Client: Our target is an acyl carrier protein from Streptomyces, or possibly one domain of it: MATTRRETLEDLIHWRRDLPELRAALRRHTGPATVTFTRSHAAAALERTIAGLAIPSQLAAWTQAVHFEEDVDINDNDLDLLTQFLLELSTPELFTPVTLATCQHWLVRLRSTLDG

The starting binder is a nanobody: DVQLQESGGGSVQAGGSLTLSCTASGLESSRYSMGWYRQAPGKERELIATIFNKGFSAYKDSVQGRFIITRDNTGDNTKSTVTLQMNRLKPEDTAVYYCNTWDFYEDRDTWGQGTRVTVSS

Modelled complex:
């Protein structure tokens, strides 16, 4: 259903459903749709993990899904910051492991640049 | 079926350069990453460079600034070529280098046969 792709992309960037369900829905729902990934989406995912509503491995997997989805655009104003966020959390083998400390450091980075 | 063909390996003295090439054929999805791993004798295979469809690349610290991954699409969705330009090579870079694709939807890796790189002092 064409209208459900946009809704599924919104569910993805807001992390409203479990990742296996989101991957299955994205595979099934095709057609033109685009959503924009913002600092607020990144911060909410970090807060969810820090609060214990997700574990760091689930955050990493969610970040991969956001990063690999071609129809998720990155907010222009924060392109460099959010690109680095997605790269670091989706590819921990090249950076540092995704931990609660990593989440806290990123949350500080996202909040401090919001003032600017 | 995805098939990977690697080339460009060989022997070089420390400080030298080599270019590795990997052509992926039989691609059925545009949502994949391509990358290079390496495995030195007695060590585990490690990811050293990756490139995404959107053109973003990332590197392991040990190769950052020396290795450059680039991607050349042929305009045919079934083929893609990735190169790894390796500069200022060190004896520590001696390993078998593997090209990899990862299909996000199928959660499936495909591996090349490996190409040997030997860096002598």
């Amino acid at each position: 259903m064409a209208t459900t792709r946009r809704e599924t992309l919104e569910d993805l960037i807001h992390w409203r459903r479990d990742l296996p369900e989101l991957r299955a829905a994205l595979r099934r729902h095709t057609g033109p749709a685009t959503v924009t990934f913002t600092r607020s989406h990144a911060a909410a995912a970090l807060e969810r993990t820090i609060a214990g509503l997700a574990i760091p491995s689930q955050l990493a997997a969610w970040t991969q899904a956001v990063h690999f989805e071609e129809d998720v655009d990155i907010n222009d104003n924060d392109l460099d910051l959010l690109t680095q966020f997605l790269l670091e959390l989706s590819t921990p083998e090249l950076f540092t492991p995704v931990t609660l400390a990593t989440c806290q450091h990123w949350l500080v980075r996202l909040r401090s640049t919001l003032d600017g | 079926d995805v098939q990977l063909q690697e080339s460009g390996g060989g022997s070089v003295q420390a400080g030298g350069s080599l270019t590795l090439s990997c052509t992926a054929s039989g691609l059925e999805s545009s949502r994949y990453s391509m990358g290079w791993y390496r495995q030195a004798p007695g060590k585990e295979r490690e990811l050293i460079a990756t490139i995404f469809n959107k053109g973003f690349s990332a590197y392991k610290d040990s190769v950052q600034g020396r290795f450059i991954i680039t991607r050349d699409n042929t305009g045919d969705n079934t083929k893609s070529t990735v190169t790894l330009q390796m500069n200022r090579l060190k004896p520590e870079d001696t390993a078998v280098y593997y090209c990899n694709t990862w299909d996000f939807y199928e959660d499936r890796d495909t591996w090349g046969q490996g190409t040997r790189v030997t860096v002598s002092s």

Where does it sit?

Consultant: On a mostly helical surface. The target's Phe68 lies among the binder's Ser33, Phe52, Trp102 and Phe104. The target's Arg23 and Arg27 meet CDR3, its Glu69 and Glu70 meet CDR1, and its Leu87, Leu94 and Phe95 meet CDR2 and the nearby framework. Numbering is sequential along each chain, not by an antibody scheme. All structures and binding effects here are computed predictions, not experimental findings.

Client: We are deciding which designs to keep, so should the Y105I edit bind worse than the starting nanobody?

Consultant: No, it is predicted to bind about the same. In CDR3, Tyr105 rests against the target's Arg27. Isoleucine keeps that contact, adds a backbone hydrogen bond to it and reaches the target's Leu26. The ring seems dispensable, but with no clear gain, the starting design remains the current lead.

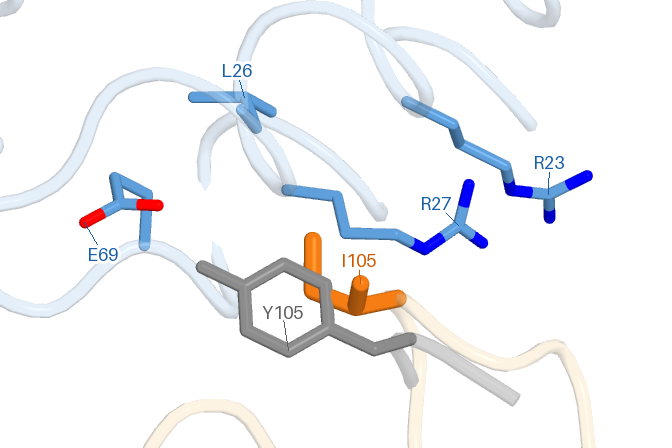
Y105I near the target's Arg23, Leu26, Arg27 and Glu69, with the old side chain gray, the new one orange and target residues blue. Throughout, dashed lines are the polar contacts of just the one model drawn; the description keeps to bonds found in a majority of the models.

Client: Does R31Q cost us anything in binding?

Consultant: No, predicted binding holds, and the lead stays. Arg31 in CDR1 forms a salt bridge with the target's Glu69 but sits near its positive Arg5. Glutamine still hydrogen-bonds to Glu69 and lies against it. Losing an attraction and a repulsion together may roughly cancel out.

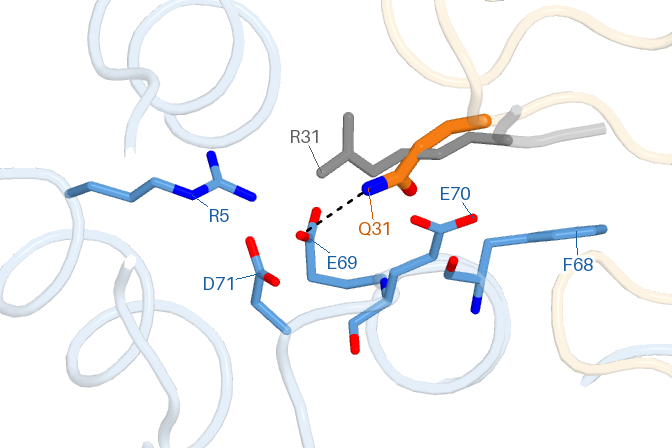
R31Q with the target's Arg5, Phe68, Glu69, Glu70 and Asp71.

Client: In the model, does F104Q tighten or loosen the complex?

Consultant: Neither, so we keep Phe104. This CDR3 ring touches the target's Arg23, Ala65 and Phe68. Glutamine retains only the Ala65 contact and the backbone hydrogen bond to Arg23. The binder's Trp102, however, now leans on the target's Arg23 and Gln64, which may compensate.

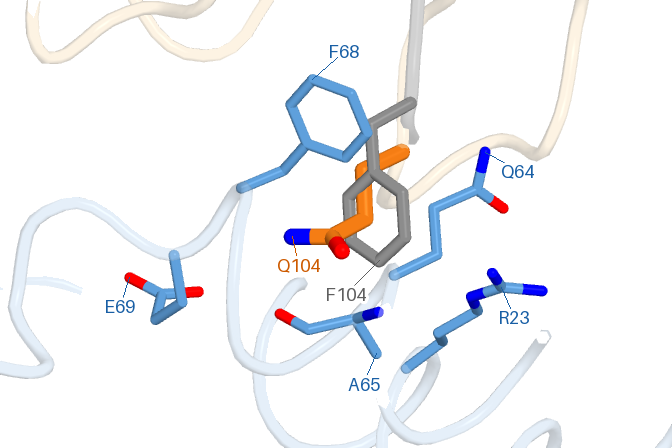
F104Q with the target's Arg23, Gln64, Ala65, Phe68 and Glu69.

Client: After W102Y, does the binder hold the target more or less avidly?

Consultant: More avidly, the model suggests, and this becomes the current lead. Both rings sit against the target's Phe68, while the binder's Arg31 gains a salt bridge with the target's Glu70. The smaller ring may let the loops settle better, though the contact at 102 itself doesn't explain the gain.

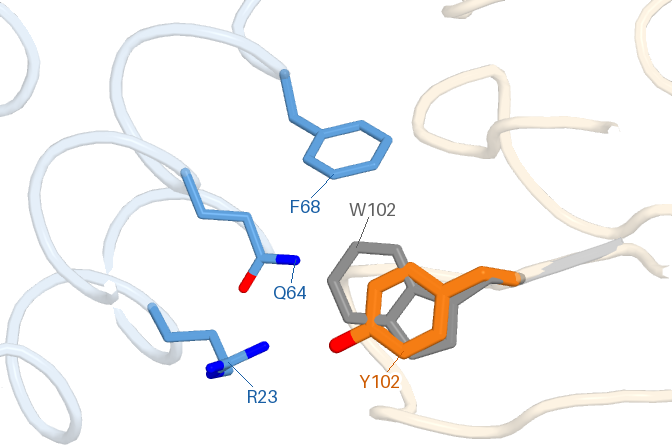
W102Y with the target's Arg23, Gln64 and Phe68.

Client: What does Y59R/Y102H do to the interaction?

Consultant: It loosens the predicted interaction greatly, so neither edit stays. Position 59 in CDR2 only grazes the target's Leu94, as tyrosine or arginine. The smaller, more polar His102 loses the contact with the target's Phe68, although the binder's Tyr105 gains a backbone hydrogen bond to the target's Arg27. The lost ring packing is a plausible cause, but the edits aren't separated.

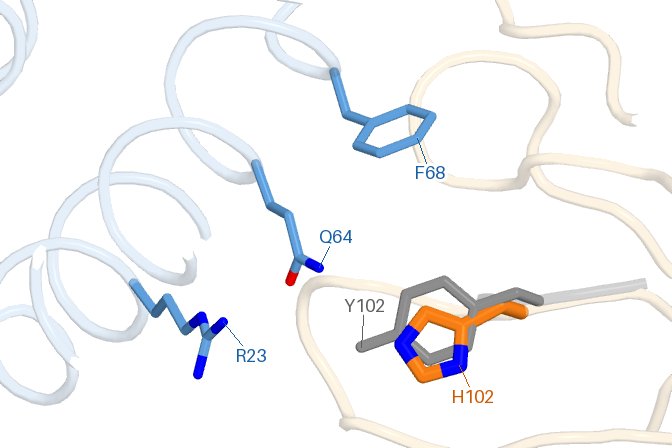
Y102H with the target's Arg23, Gln64 and Phe68.

Client: Is Y32E an upgrade over the current lead?

Consultant: No, it is a large predicted downgrade, and we drop it. Tyr32 in CDR1 merely brushes the target's Phe68, and glutamate makes no lasting contact. Yet the binder's Arg31 loses its salt bridge to the target's Glu70, and the binder's Asn53 loses a hydrogen bond to Phe68's backbone. Tyr32 may support the surrounding loops, and a negative charge may be unwelcome near the target's acidic stretch.

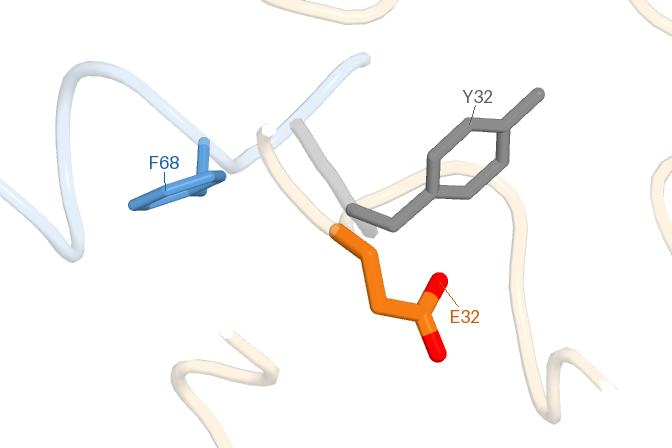
Y32E with the target's Phe68.

Client: Should the R31Y/Y105I variant bind worse than the current lead?

Consultant: No, it is expected to bind better, and we carry both edits forward. Tyr31 gives up arginine's salt bridges to the target's Glu69, Glu70 and Asp71, but ends the repulsion with Arg5, lies against Leu26, Phe68 and Glu69, and hydrogen-bonds to Glu69. Ile105 stays on the target's Arg27 and adds a backbone hydrogen bond there, giving up its predecessor's contacts with Leu26 and Glu69. The binder's Phe104 also reaches the target's Leu19. Y105I alone was neutral on an earlier design, which points toward Tyr31, but the two may cooperate.

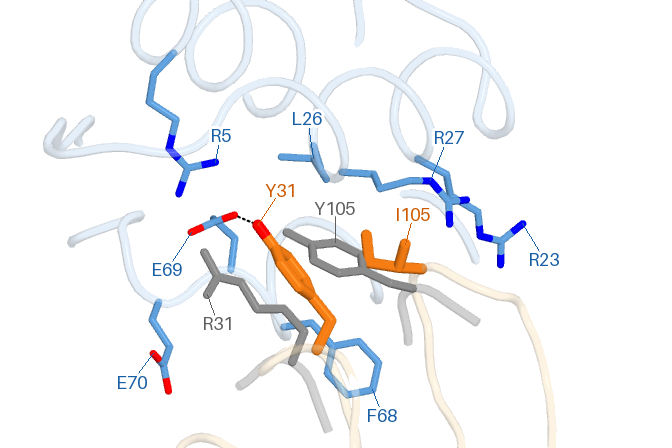
R31Y/Y105I with the target's Arg5, Arg23, Leu26, Arg27, Phe68, Glu69 and Glu70.

Client: Does S33N cost us any binding?

Consultant: Yes, predicted binding falls, so Ser33 stays in CDR1. Either residue touches the target's Phe68. The binder's Tyr31 even gains a hydrogen bond to the target's Arg5, and its Ile105 reaches the target's Leu26, so the contacts don't explain the loss. Perhaps asparagine is too bulky or polar beside that ring.

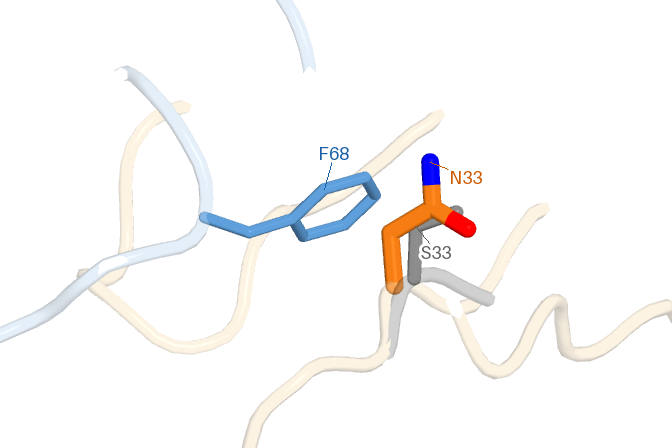
S33N with the target's Phe68.

Client: Does Y31F/E106L tighten or loosen the modelled complex?

Consultant: It loosens it considerably, and the lead is unchanged. Lacking the hydroxyl, Phe31 cannot hydrogen-bond to the target's Glu69, and it also leaves Leu26 and Phe68. In CDR3, Leu106 hardly reaches the target's Arg27, with which glutamate forms a salt bridge. Contacts shift around the binder's Lys54, Phe56 and Phe104 too. Two polar links vanish together, so this step can't apportion the loss.

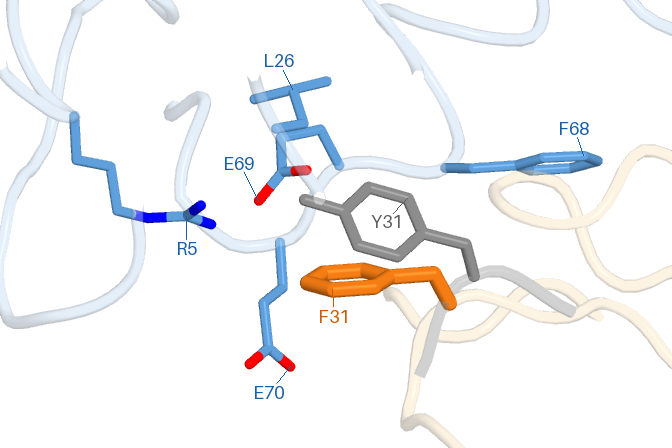
Y31F with the target's Arg5, Leu26, Phe68, Glu69 and Glu70.

Client: With F52W, is binding more or less avid?

Consultant: More avid, by prediction, making this the current lead. Phe52 in CDR2 nestles against the target's His67, Phe68 and Leu87. Tryptophan keeps those contacts and extends to Thr91, so its broader ring probably covers this largely nonpolar patch more fully. The binder's Tyr31 also gains a hydrogen bond to the target's Arg5.

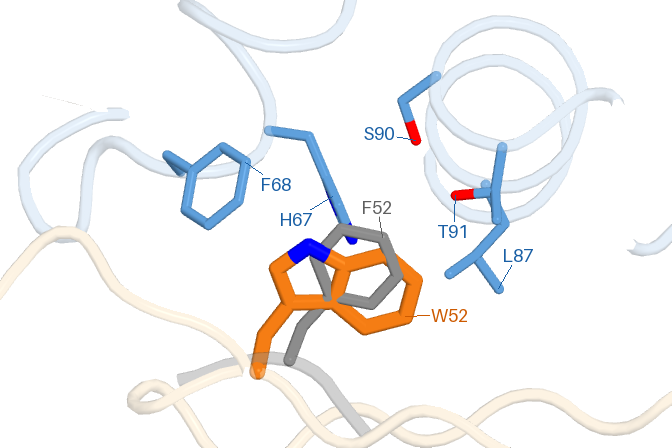
F52W with the target's His67, Phe68, Leu87, Ser90 and Thr91.

Client: Say what Y102G does to the interaction.

Consultant: It weakens it sharply in the model, so we keep Tyr102. In the lead, that tyrosine rests on the target's Phe68 and hydrogen-bonds to its Arg23. With glycine, no reliable bound arrangement emerges. Removing the side chain presumably leaves a gap and makes CDR3 floppier.

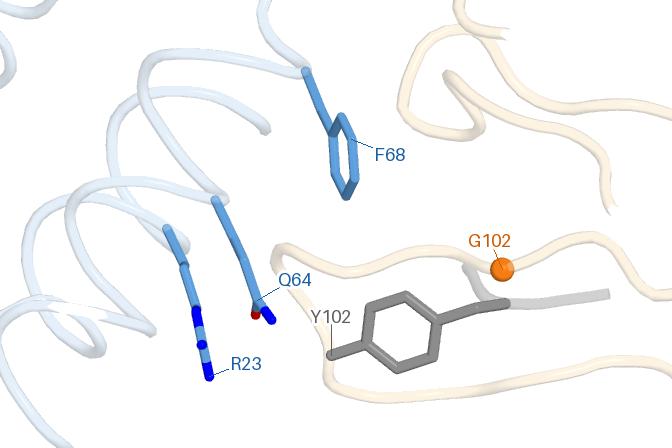
Y102G with the target's Arg23, Gln64 and Phe68.

Client: Is F104P an upgrade for binding?

Consultant: No, it is a steep predicted downgrade and isn't kept. Phe104 now spans the target's Leu19, Arg23, Gln64, Ala65 and Phe68, with a backbone hydrogen bond to Arg23. The proline variant can't be placed on the target with confidence. Since glutamine was tolerated earlier, proline's constraint on the backbone may matter more than the missing aromatic ring.

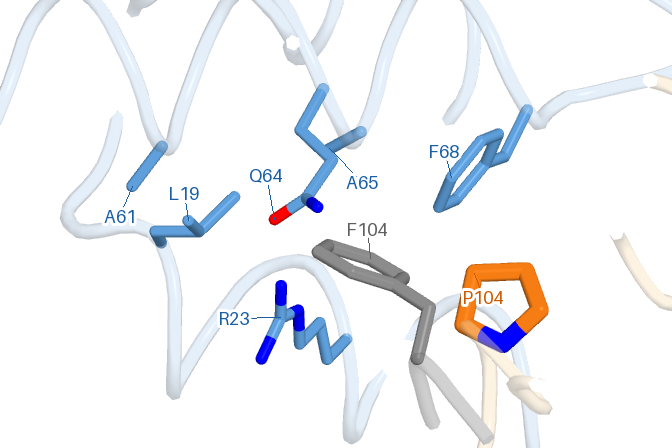
F104P with the target's Leu19, Arg23, Ala61, Gln64, Ala65 and Phe68.

Client: Should we expect W52L to bind worse than the current lead?

Consultant: Yes, far worse by prediction, so Trp52 stays. Tryptophan covers the target's His67, Phe68, Leu87 and Thr91, whereas leucine yields no dependable complex. Leucine is hydrophobic too, so the preference for phenylalanine, and more so tryptophan, suggests this patch needs a broad, flat ring.

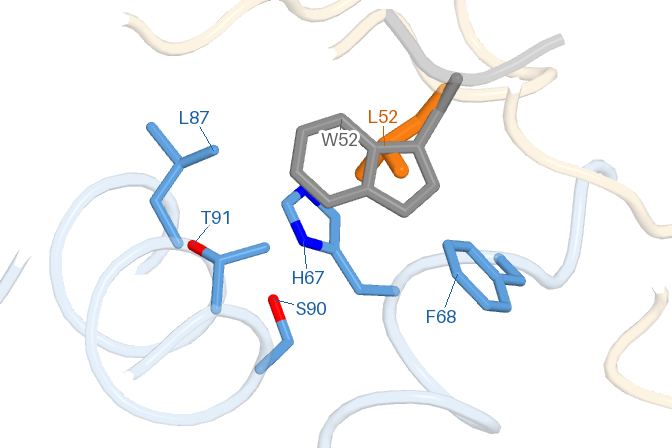
W52L with the target's His67, Phe68, Leu87, Ser90 and Thr91.

Client: Does E106G cost us anything?

Consultant: No, computed binding holds, though without a gain the lead stays. Glu106's salt bridge with the target's Arg27 disappears, and glycine makes only glancing contact. The bridge seems to add little, as is common where water competes for the charges. That hints at Y31F as the trouble in Y31F/E106L, though leucine may not behave like glycine.

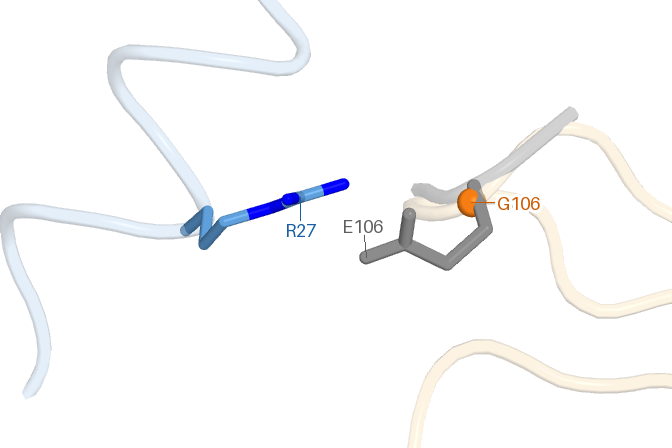
E106G with the target's Arg27.

Client: In the model, does I105R tighten or loosen the complex?

Consultant: It loosens it a great deal, so Ile105 stays. Arginine keeps the backbone hydrogen bond to the target's Arg27, but loses isoleucine's packing there and brings positive charge near the target's Arg5. The binder's Tyr31 comes off the target's Leu26, and Glu106 loses its salt bridge. New hydrogen bonds from the binder's Ser30 and Asn53 don't compensate. Repulsion is a likely cause, since uncharged tyrosine and isoleucine both fit.

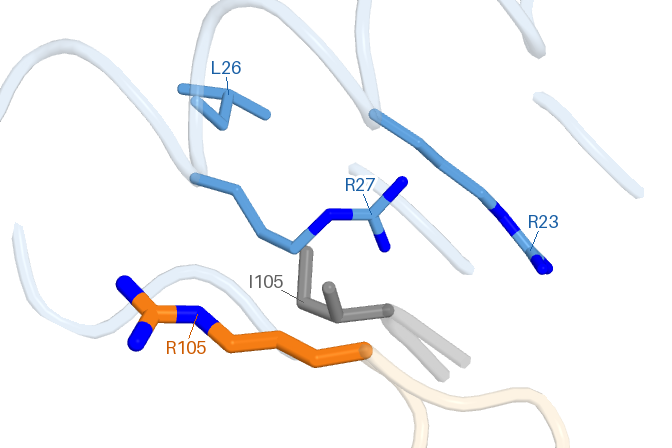
I105R with the target's Arg23, Leu26 and Arg27.

Client: After Y102L/F104D, does the binder bind more or less avidly?

Consultant: Much less avidly, the model indicates, and neither edit is kept. The pair removes CDR3 rings that both touch the target's Phe68 and Arg23, and no trustworthy placement remains. Leucine lacks tyrosine's flat face and hydroxyl, while aspartate brings charge toward the target's Leu19 and Ala65. Either or both could be responsible.

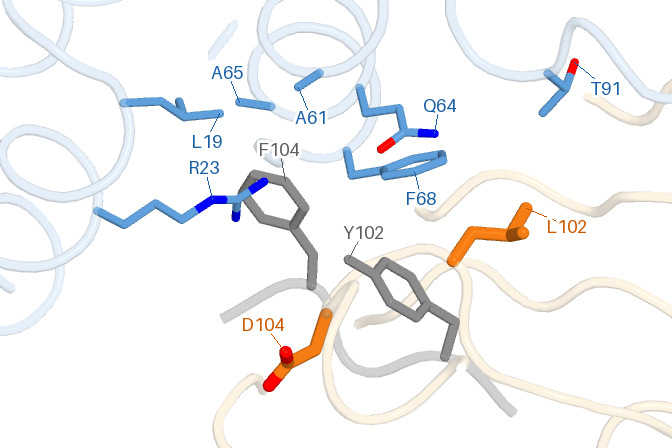
Y102L/F104D with the target's Leu19, Arg23, Ala61, Gln64, Ala65, Phe68 and Thr91.

Client: Which design comes out best overall?

Consultant: The one carrying R31Y/F52W/W102Y/Y105I, which has a confidently modelled interface and is predicted to bind far better than the start: DVQLQESGGGSVQAGGSLTLSCTASGLESSYYSMGWYRQAPGKERELIATIWNKGFSAYKDSVQGRFIITRDNTGDNTKSTVTLQMNRLKPEDTAVYYCNTYDFIEDRDTWGQGTRVTVSS

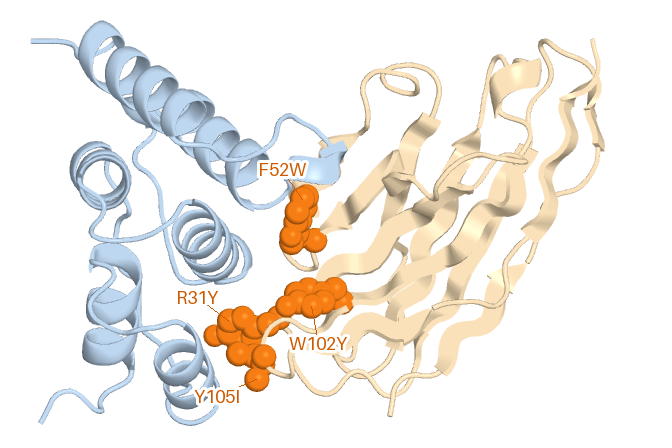
The whole final complex, with the target pale blue, the binder pale orange and side chains that differ from the start as orange spheres.

Client: So what does this target want from a binder?

Consultant: The predictions favor aromatic rings gathered around the target's Phe68. At binder position 52, tryptophan does best, stretching from the target's His67 to its Thr91. At 102, tyrosine beats tryptophan and can hydrogen-bond to the target's Arg23. At 31, the best design has tyrosine, whose hydroxyl can serve both the target's Arg5 and Glu69, although its benefit is seen only alongside Ile105.

In the rest of the binder, the predictions favor keeping Tyr32, a small Ser33 and an uncharged side chain at 105. Phe104 makes broad contact, though glutamine was tolerated in the starting design, and Glu106's salt bridge appears optional. They argue against leucine at 52, glycine at 102, proline at 104, glutamate at 32, asparagine at 33 and arginine at 105. Histidine or leucine at 102, aspartate at 104 and phenylalanine at 31 are also suspect, but only on the evidence of paired edits.